# Designing a minibinder for a bacterial host attachment protein

The target was a host attachment protein from Pseudomonadota, possibly a single domain of it, and the binder was a 71-residue miniprotein. All structures and binding effects described here were predicted by computer, and none was measured at the bench.

Target sequence: MIMTNAMWIVVANQAVSRIFETRNPSGEIVEKTAAIHPASRLREKDLVSDAPGRTYDRFGAGRHRADPASSQHAREAASFANEIAATLKEGVARGEVGTLILVAPAAFLGQLRGKLDADTLCHVTLELGKDLVHLNADEIRSRLPEFLPRH

Starting binder sequence: SPSGKLDVKFKERKDAEKFFDFLVEEVPGIEEILIAKKGKREFVVTVYMSDKKLFQNTMPKKIEKFEEIMQ

In silico complex, binder last:
Amino acid sequence: MIMTNAMWIVVANQAVSRIFETRNPSGEIVEKTAAIHPASRLREKDLVSDAPGRTYDRFGAGRHRADPASSQHAREAASFANEIAATLKEGVARGEVGTLILVAPAAFLGQLRGKLDADTLCHVTLELGKDLVHLNADEIRSRLPEFLPRH
Amino acid sequence: SPSGKLDVKFKERKDAEKFFDFLVEEVPGIEEILIAKKGKREFVVTVYMSDKKLFQNTMPKKIEKFEEIMQ
């Protein structure tokens, strides 16, 4: 019965998420929360080390091992996408937000989208495949349509 | 458009999402890509490419490939 006019602009990549809010589809946005992917801290002097480094190939100076590190990064990205999705699901379920706008690198956007359930996803009105986590609110707002699509 | 803009409309979100992901994987040189919901059964994928020649040489073939995949 009570409709929320709050719109969340989720600006994220695999390491950082920032959520901005507005109630005016043509107005300014204000940053609400930010989070950094915890796995980046678990990297502590990273032992990638173990990789006897060498073995390898001509590419990238034996970075093919990158496989273990690559696999770890992929799992961390999926885990972070799950955390973001849970936040969005809660916001929608609690009536804190009615419209979701997602802004992230295109590959990560696909991962995030895959973690959203149908009830949450139907609130998404715009998906922009760009990494804008480094911009301030006014710069982010200028990269979005003049009128944000409302749910 | 002069700088390589494409709008493709879908009635179902899932198809727009498939197209979005396909373009991201298959088309080099995309400057920007987005999905906007314009109505209950209207989802528009927009792609911008600053290189008009690359757009003209690439996009039609990729769209044809996508249509074959969706069959």

The site combined a target strand, L126 to G129, with its flanking loops and a helix bearing A106, L109 and R113. The binder's second strand paired with the target strand, while its first helix lay against the target helix. Each candidate made one replacement in the parent sequence, meaning the best design up to that point.

## 1. Candidate L34I

Binder L34, in the pairing strand, rested against target L128. Replacing it with isoleucine left predicted binding about the same, and the parent sequence was kept. I34 also met L128, so the two hydrophobic isomers probably did similar work.

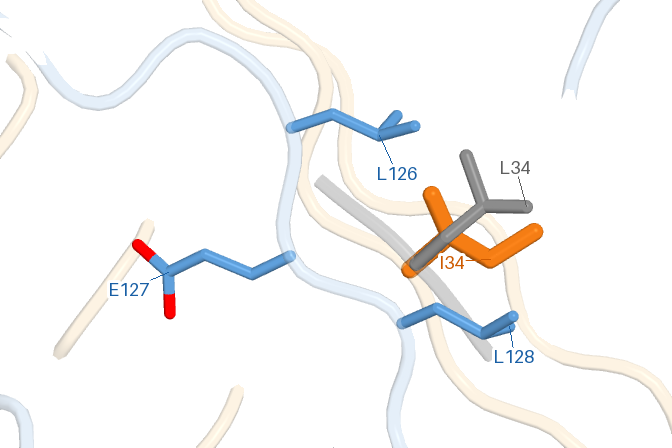
L34I near target L126, E127 and L128, with the old side chain gray, the new one orange and target residues blue. Here and below, any dashes link polar atoms that lie close in one sampled model; only those that persist from model to model count as bonds in the text.

## 2. Candidate E17D

E17, in the binder's first helix, lay against target R113 and formed a salt bridge with it, but also sat near the negative target E127. Shortening it to aspartate was predicted to be harmless, though no improvement, and was not adopted. D17 kept both the attraction and the possible repulsion. Elsewhere, binder L34 reached target L126, while binder R13 lost a hydrogen bond to target L121.

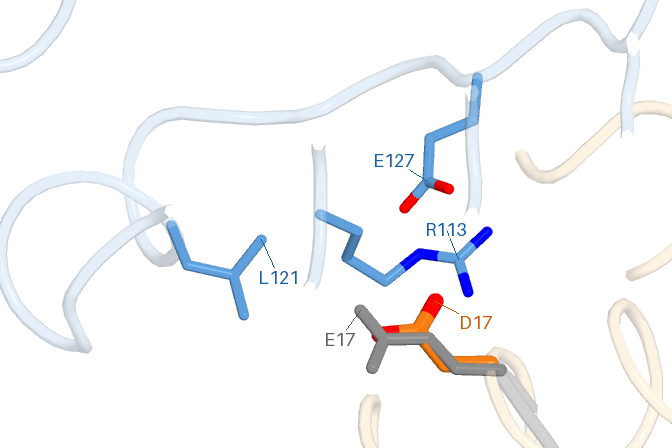
E17D beside target R113, L121 and E127.

## 3. Candidate E17F

This replacement exchanged the same glutamate, the partner of target R113, for an aromatic ring. Predicted binding was much weaker, and the binder could not be placed reliably. The ring may have been too bulky for this spot.

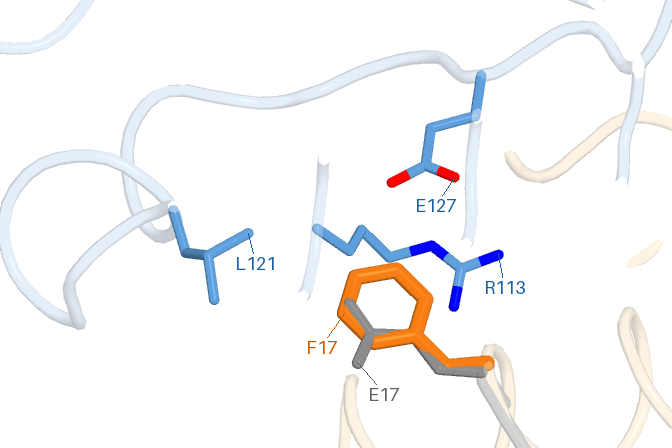
E17F with target R113, L121 and E127.

## 4. Candidate R13E

R13, in the binder's first helix, hydrogen-bonded to the backbone of target L121 and V124 and formed a salt bridge with target E127. With glutamate there, the candidate came out far behind in the prediction. No dependable complex emerged. Glutamate cannot donate those hydrogen bonds and would probably repel E127.

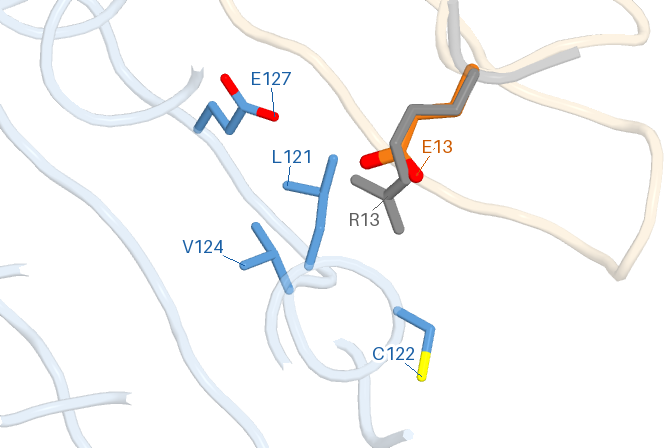
R13E, overlaid on the parent's pose, with target L121, C122, V124 and E127.

## 5. Candidate F20M

Binder F20 projected from the first helix onto target A106 and L109. Methionine in its place was predicted to diminish binding greatly. The binding arrangement became uncertain, suggesting that a flexible hydrophobic chain could not stand in for a rigid ring.

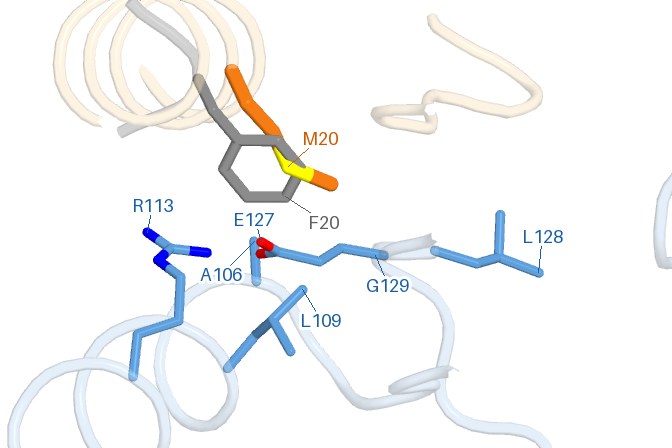
F20M among target A106, L109, R113 and E127 to G129.

## 6. Candidate F20V

Valine next replaced the ring that lay on target A106 and L109. The result was a far poorer predicted binder, with no well-defined position on the target. Valine was probably too short to fill the space, and its branching is also unfavorable in helices.

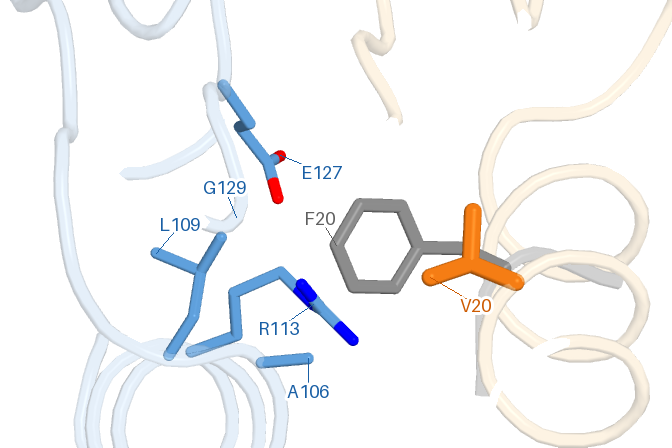
F20V among target A106, L109, R113, E127 and G129.

## 7. Candidate K37F

K37, in the binder's pairing strand, leaned on target T125 and shared a backbone hydrogen bond with it. Phenylalanine made predicted binding weaker. The modelled complex was unreliable, and since phenylalanine can make the same backbone bond, the contacts did not explain the loss.

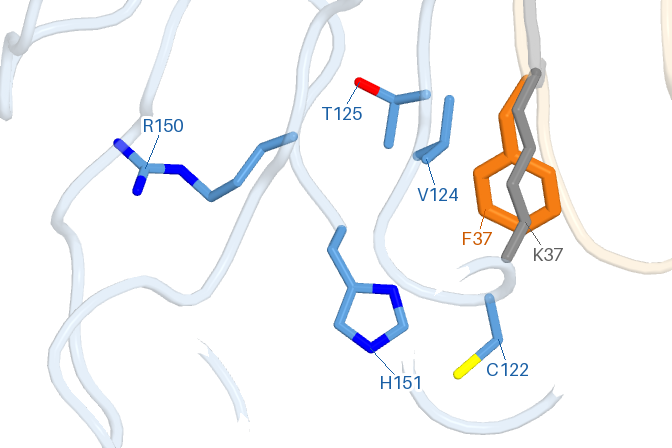
K37F, overlaid on the parent's pose, with target C122, V124, T125, R150 and H151.

## 8. Candidate D21L

Binder D21 formed a salt bridge from the first helix to target R113. Leucine here was predicted to be very harmful. No trustworthy placement remained, plausibly because a nonpolar side chain left the arginine without an important charge partner.

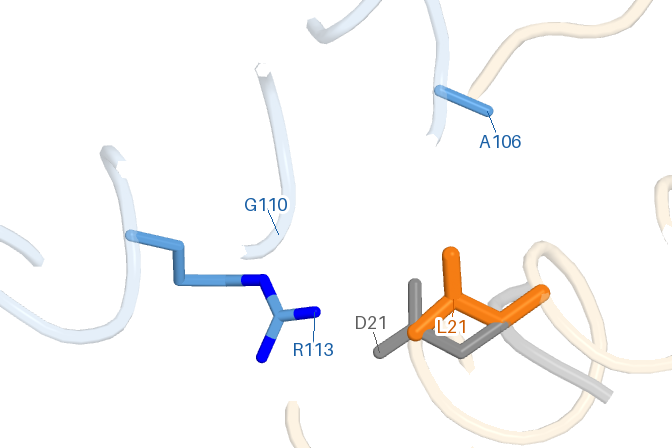
D21L near target A106, G110 and R113.

## 9. Candidate V24L

V24, farther along the binder helix, touched target A106. Enlarging it to leucine put the candidate far behind in the prediction. Its contacts could not be assigned with confidence, but the helices may have met too closely to admit a longer side chain.

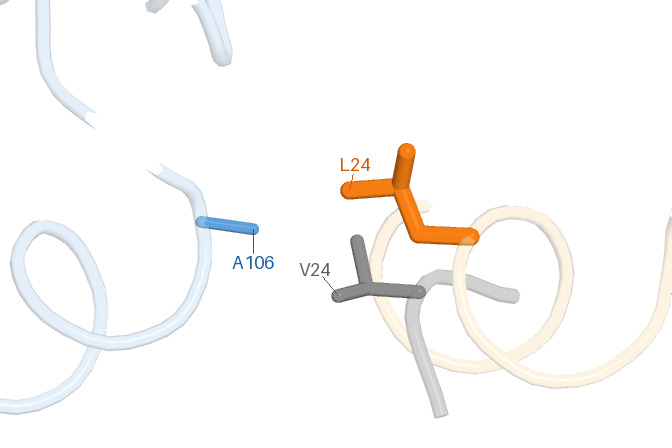
V24L beside target A106.

## 10. Candidate I33K

Binder I33 paired with target G129 through a backbone hydrogen bond. With lysine at this strand position, predicted binding was far weaker and the docking uncertain. Isoleucine favors strands, so it may have supported the backbone shape needed for pairing in a way lysine did not.

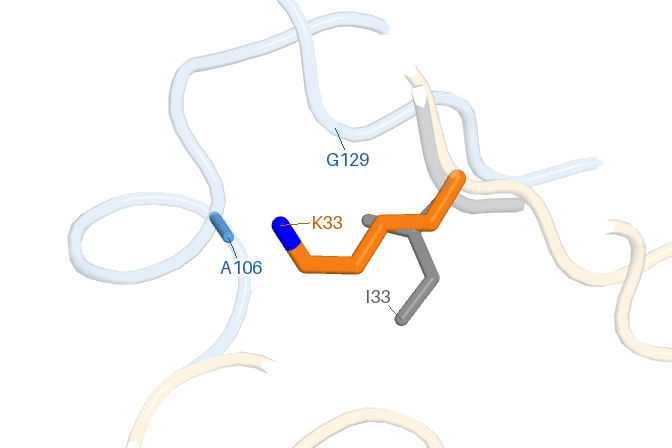
I33K with target A106 and G129.

## 11. Candidate A36M

A36, in the binder's pairing strand, only grazed target T125 and L126. Methionine was predicted to boost binding, and this candidate became the parent sequence. M36 reached target L126, P145 and P149, probably covering a nonpolar patch that alanine was too short to use.

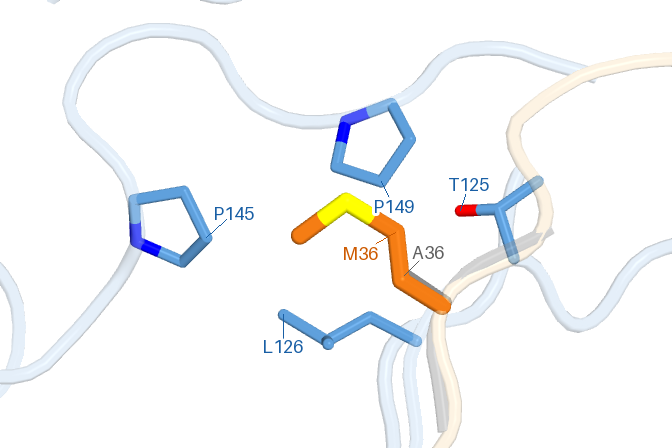
A36M with target T125, L126, P145 and P149.

## 12. Candidate F20Q

Glutamine replaced binder F20, the ring against target A106 and L109. Compared with the new parent sequence, this was a much poorer predicted binder. It had no reliable bound arrangement, and a polar amide likely suited those nonpolar neighbors badly.

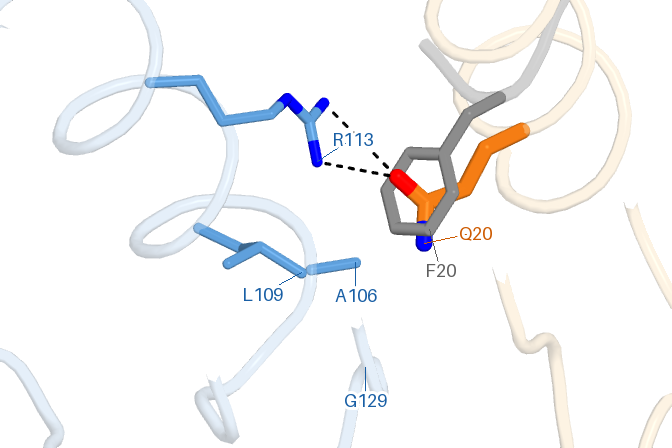
F20Q near target A106, L109, R113 and G129.

## 13. Candidate F20W

Tryptophan took the place of binder F20 opposite target A106 and L109. The candidate came out ahead in the prediction, and F20W joined A36M in the parent sequence. W20 kept both contacts, extended to target R113, E127 and G129, and hydrogen-bonded to the backbone of A106. Binder V24 also gained contact with target A107. The broader ring, with its NH donor, seemed to span the target's helix and strand better than any smaller residue tried.

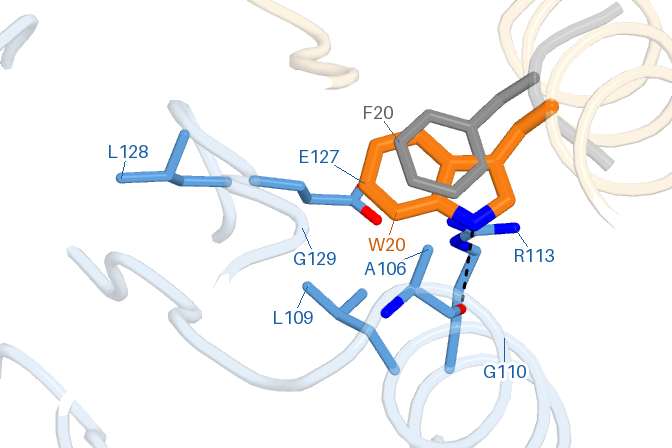
F20W among target A106, L109, G110, R113 and E127 to G129.

## 14. Candidate R13P

Binder R13 still held target E127 and the backbone of L121 and V124. Proline there was predicted to diminish binding sharply. P13 made no consistent contact with the target; it lacked arginine's charge and donors, and may also have distorted the helix.

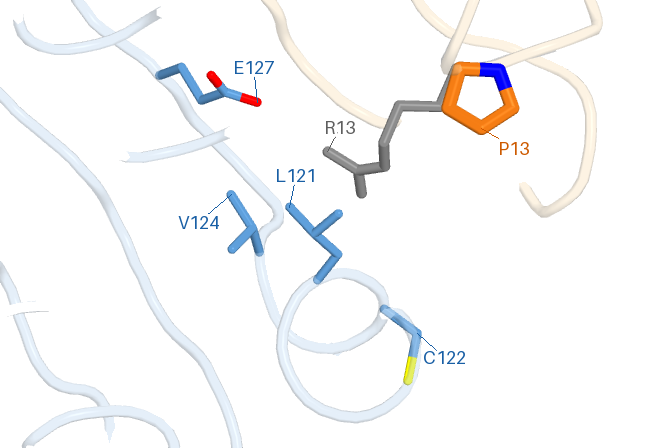
R13P with target L121, C122, V124 and E127.

## 15. Candidate R13I

Isoleucine replaced the same arginine, with its bonds to target L121, V124 and E127. Predicted binding was much weaker. I13 merely brushed E127. All three replacements at this position pointed to a need for arginine's reach, positive charge and hydrogen bonding.

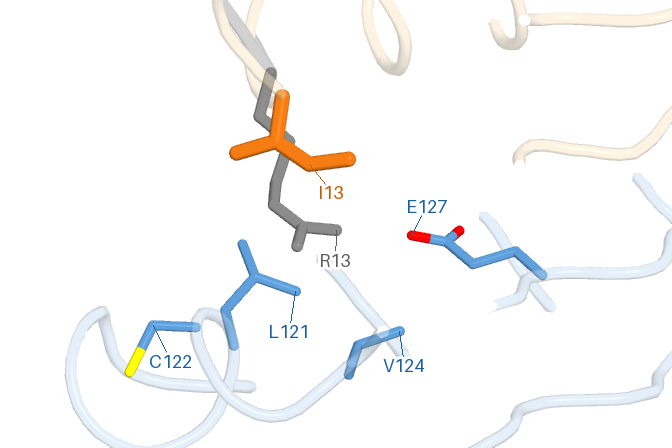
R13I with target L121, C122, V124 and E127.

## 16. Candidate M36G

Binder M36 lay across target L126, P145 and P149. Changing it to glycine was predicted to be very harmful. G36 had only glancing contact with target T125 and L126. Losing the nonpolar packing probably mattered, and glycine may also have loosened the strand.

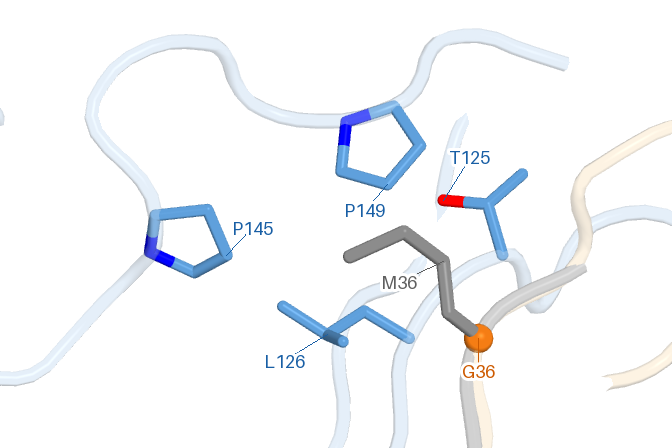
M36G with target T125, L126, P145 and P149.

## 17. Candidate E31W

In this parent sequence, binder strand residue E31 scarcely met target K130. Tryptophan left the candidate behind in the prediction. W31 nevertheless lay against K130 and made a backbone hydrogen bond to it, so the contacts did not account for the outcome.

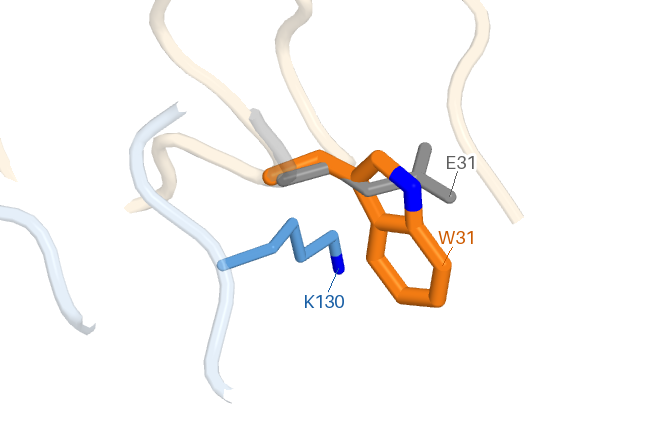
E31W beside target K130.

## 18. Candidate E17G

Glycine replaced binder E17, which was salt-bridged to target R113 and close to target E127. Predicted binding was stronger, and the replacement was carried forward. G17 hardly contacted R113; meanwhile binder R13 settled against target V124, and binder M36 lost contact with target P145.

Removing a negative charge near E127 may have outweighed the lost salt bridge. Aspartate had retained that charge, while phenylalanine had removed it but added bulk. Both were tried before A36M and F20W, however, so the comparison was imperfect.

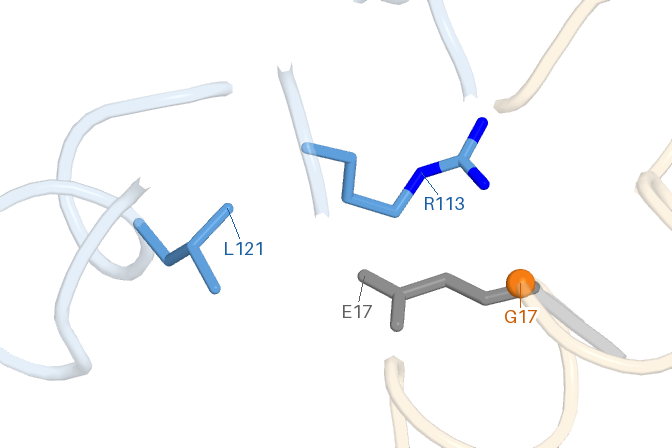
E17G near target R113 and L121.

## 19. Candidate L34M

Binder L34, still against target L128, was changed to methionine. Predicted binding was essentially unchanged, and the parent sequence stayed. M34 met target L126 instead, apparently trading one hydrophobic contact for a comparable one.

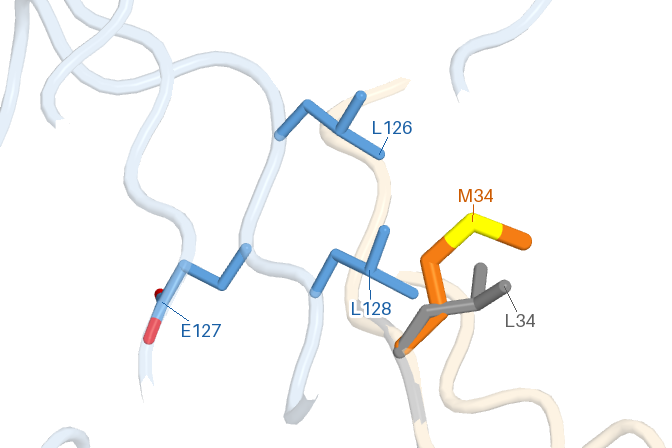
L34M near target L126, E127 and L128.

## What the predictions favored

The best design combined E17G, F20W and A36M. It was a far better predicted binder than the starting design, and its interface was modelled with confidence.

Final binder sequence: SPSGKLDVKFKERKDAGKFWDFLVEEVPGIEEILIMKKGKREFVVTVYMSDKKLFQNTMPKKIEKFEEIMQ

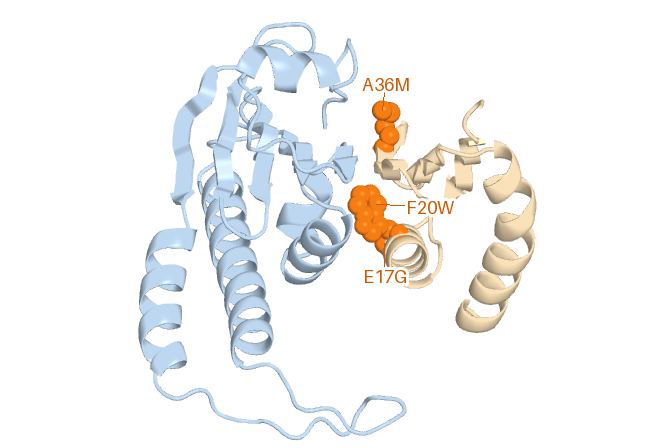
The final complex, with the target pale blue, the binder pale orange and side chains that differ from the start as orange spheres.

On the binder helix, the predictions favored arginine at 13 to engage target E127 and the backbone of L121 and V124. Position 20 needed an aromatic ring, preferably tryptophan, between the target's helix and strand. Aspartate at 21 suited target R113, and a compact valine at 24 suited target A106 and A107, though each was compared only with leucine. At 17, tiny, uncharged glycine did best.

On the binder strand, the predictions favored keeping I33, I35 and K37 paired by their backbones with target G129, E127 and T125, although I35 was never varied. A long nonpolar side chain at 36 suited target L126 and P149, while 34 accepted leucine, isoleucine or methionine.

The predictions argued against giving up binder R13 or D21, losing the ring at 20, lengthening 24, and placing lysine at 33, glycine at 36 or a bulky aromatic residue at 17, 31 or 37.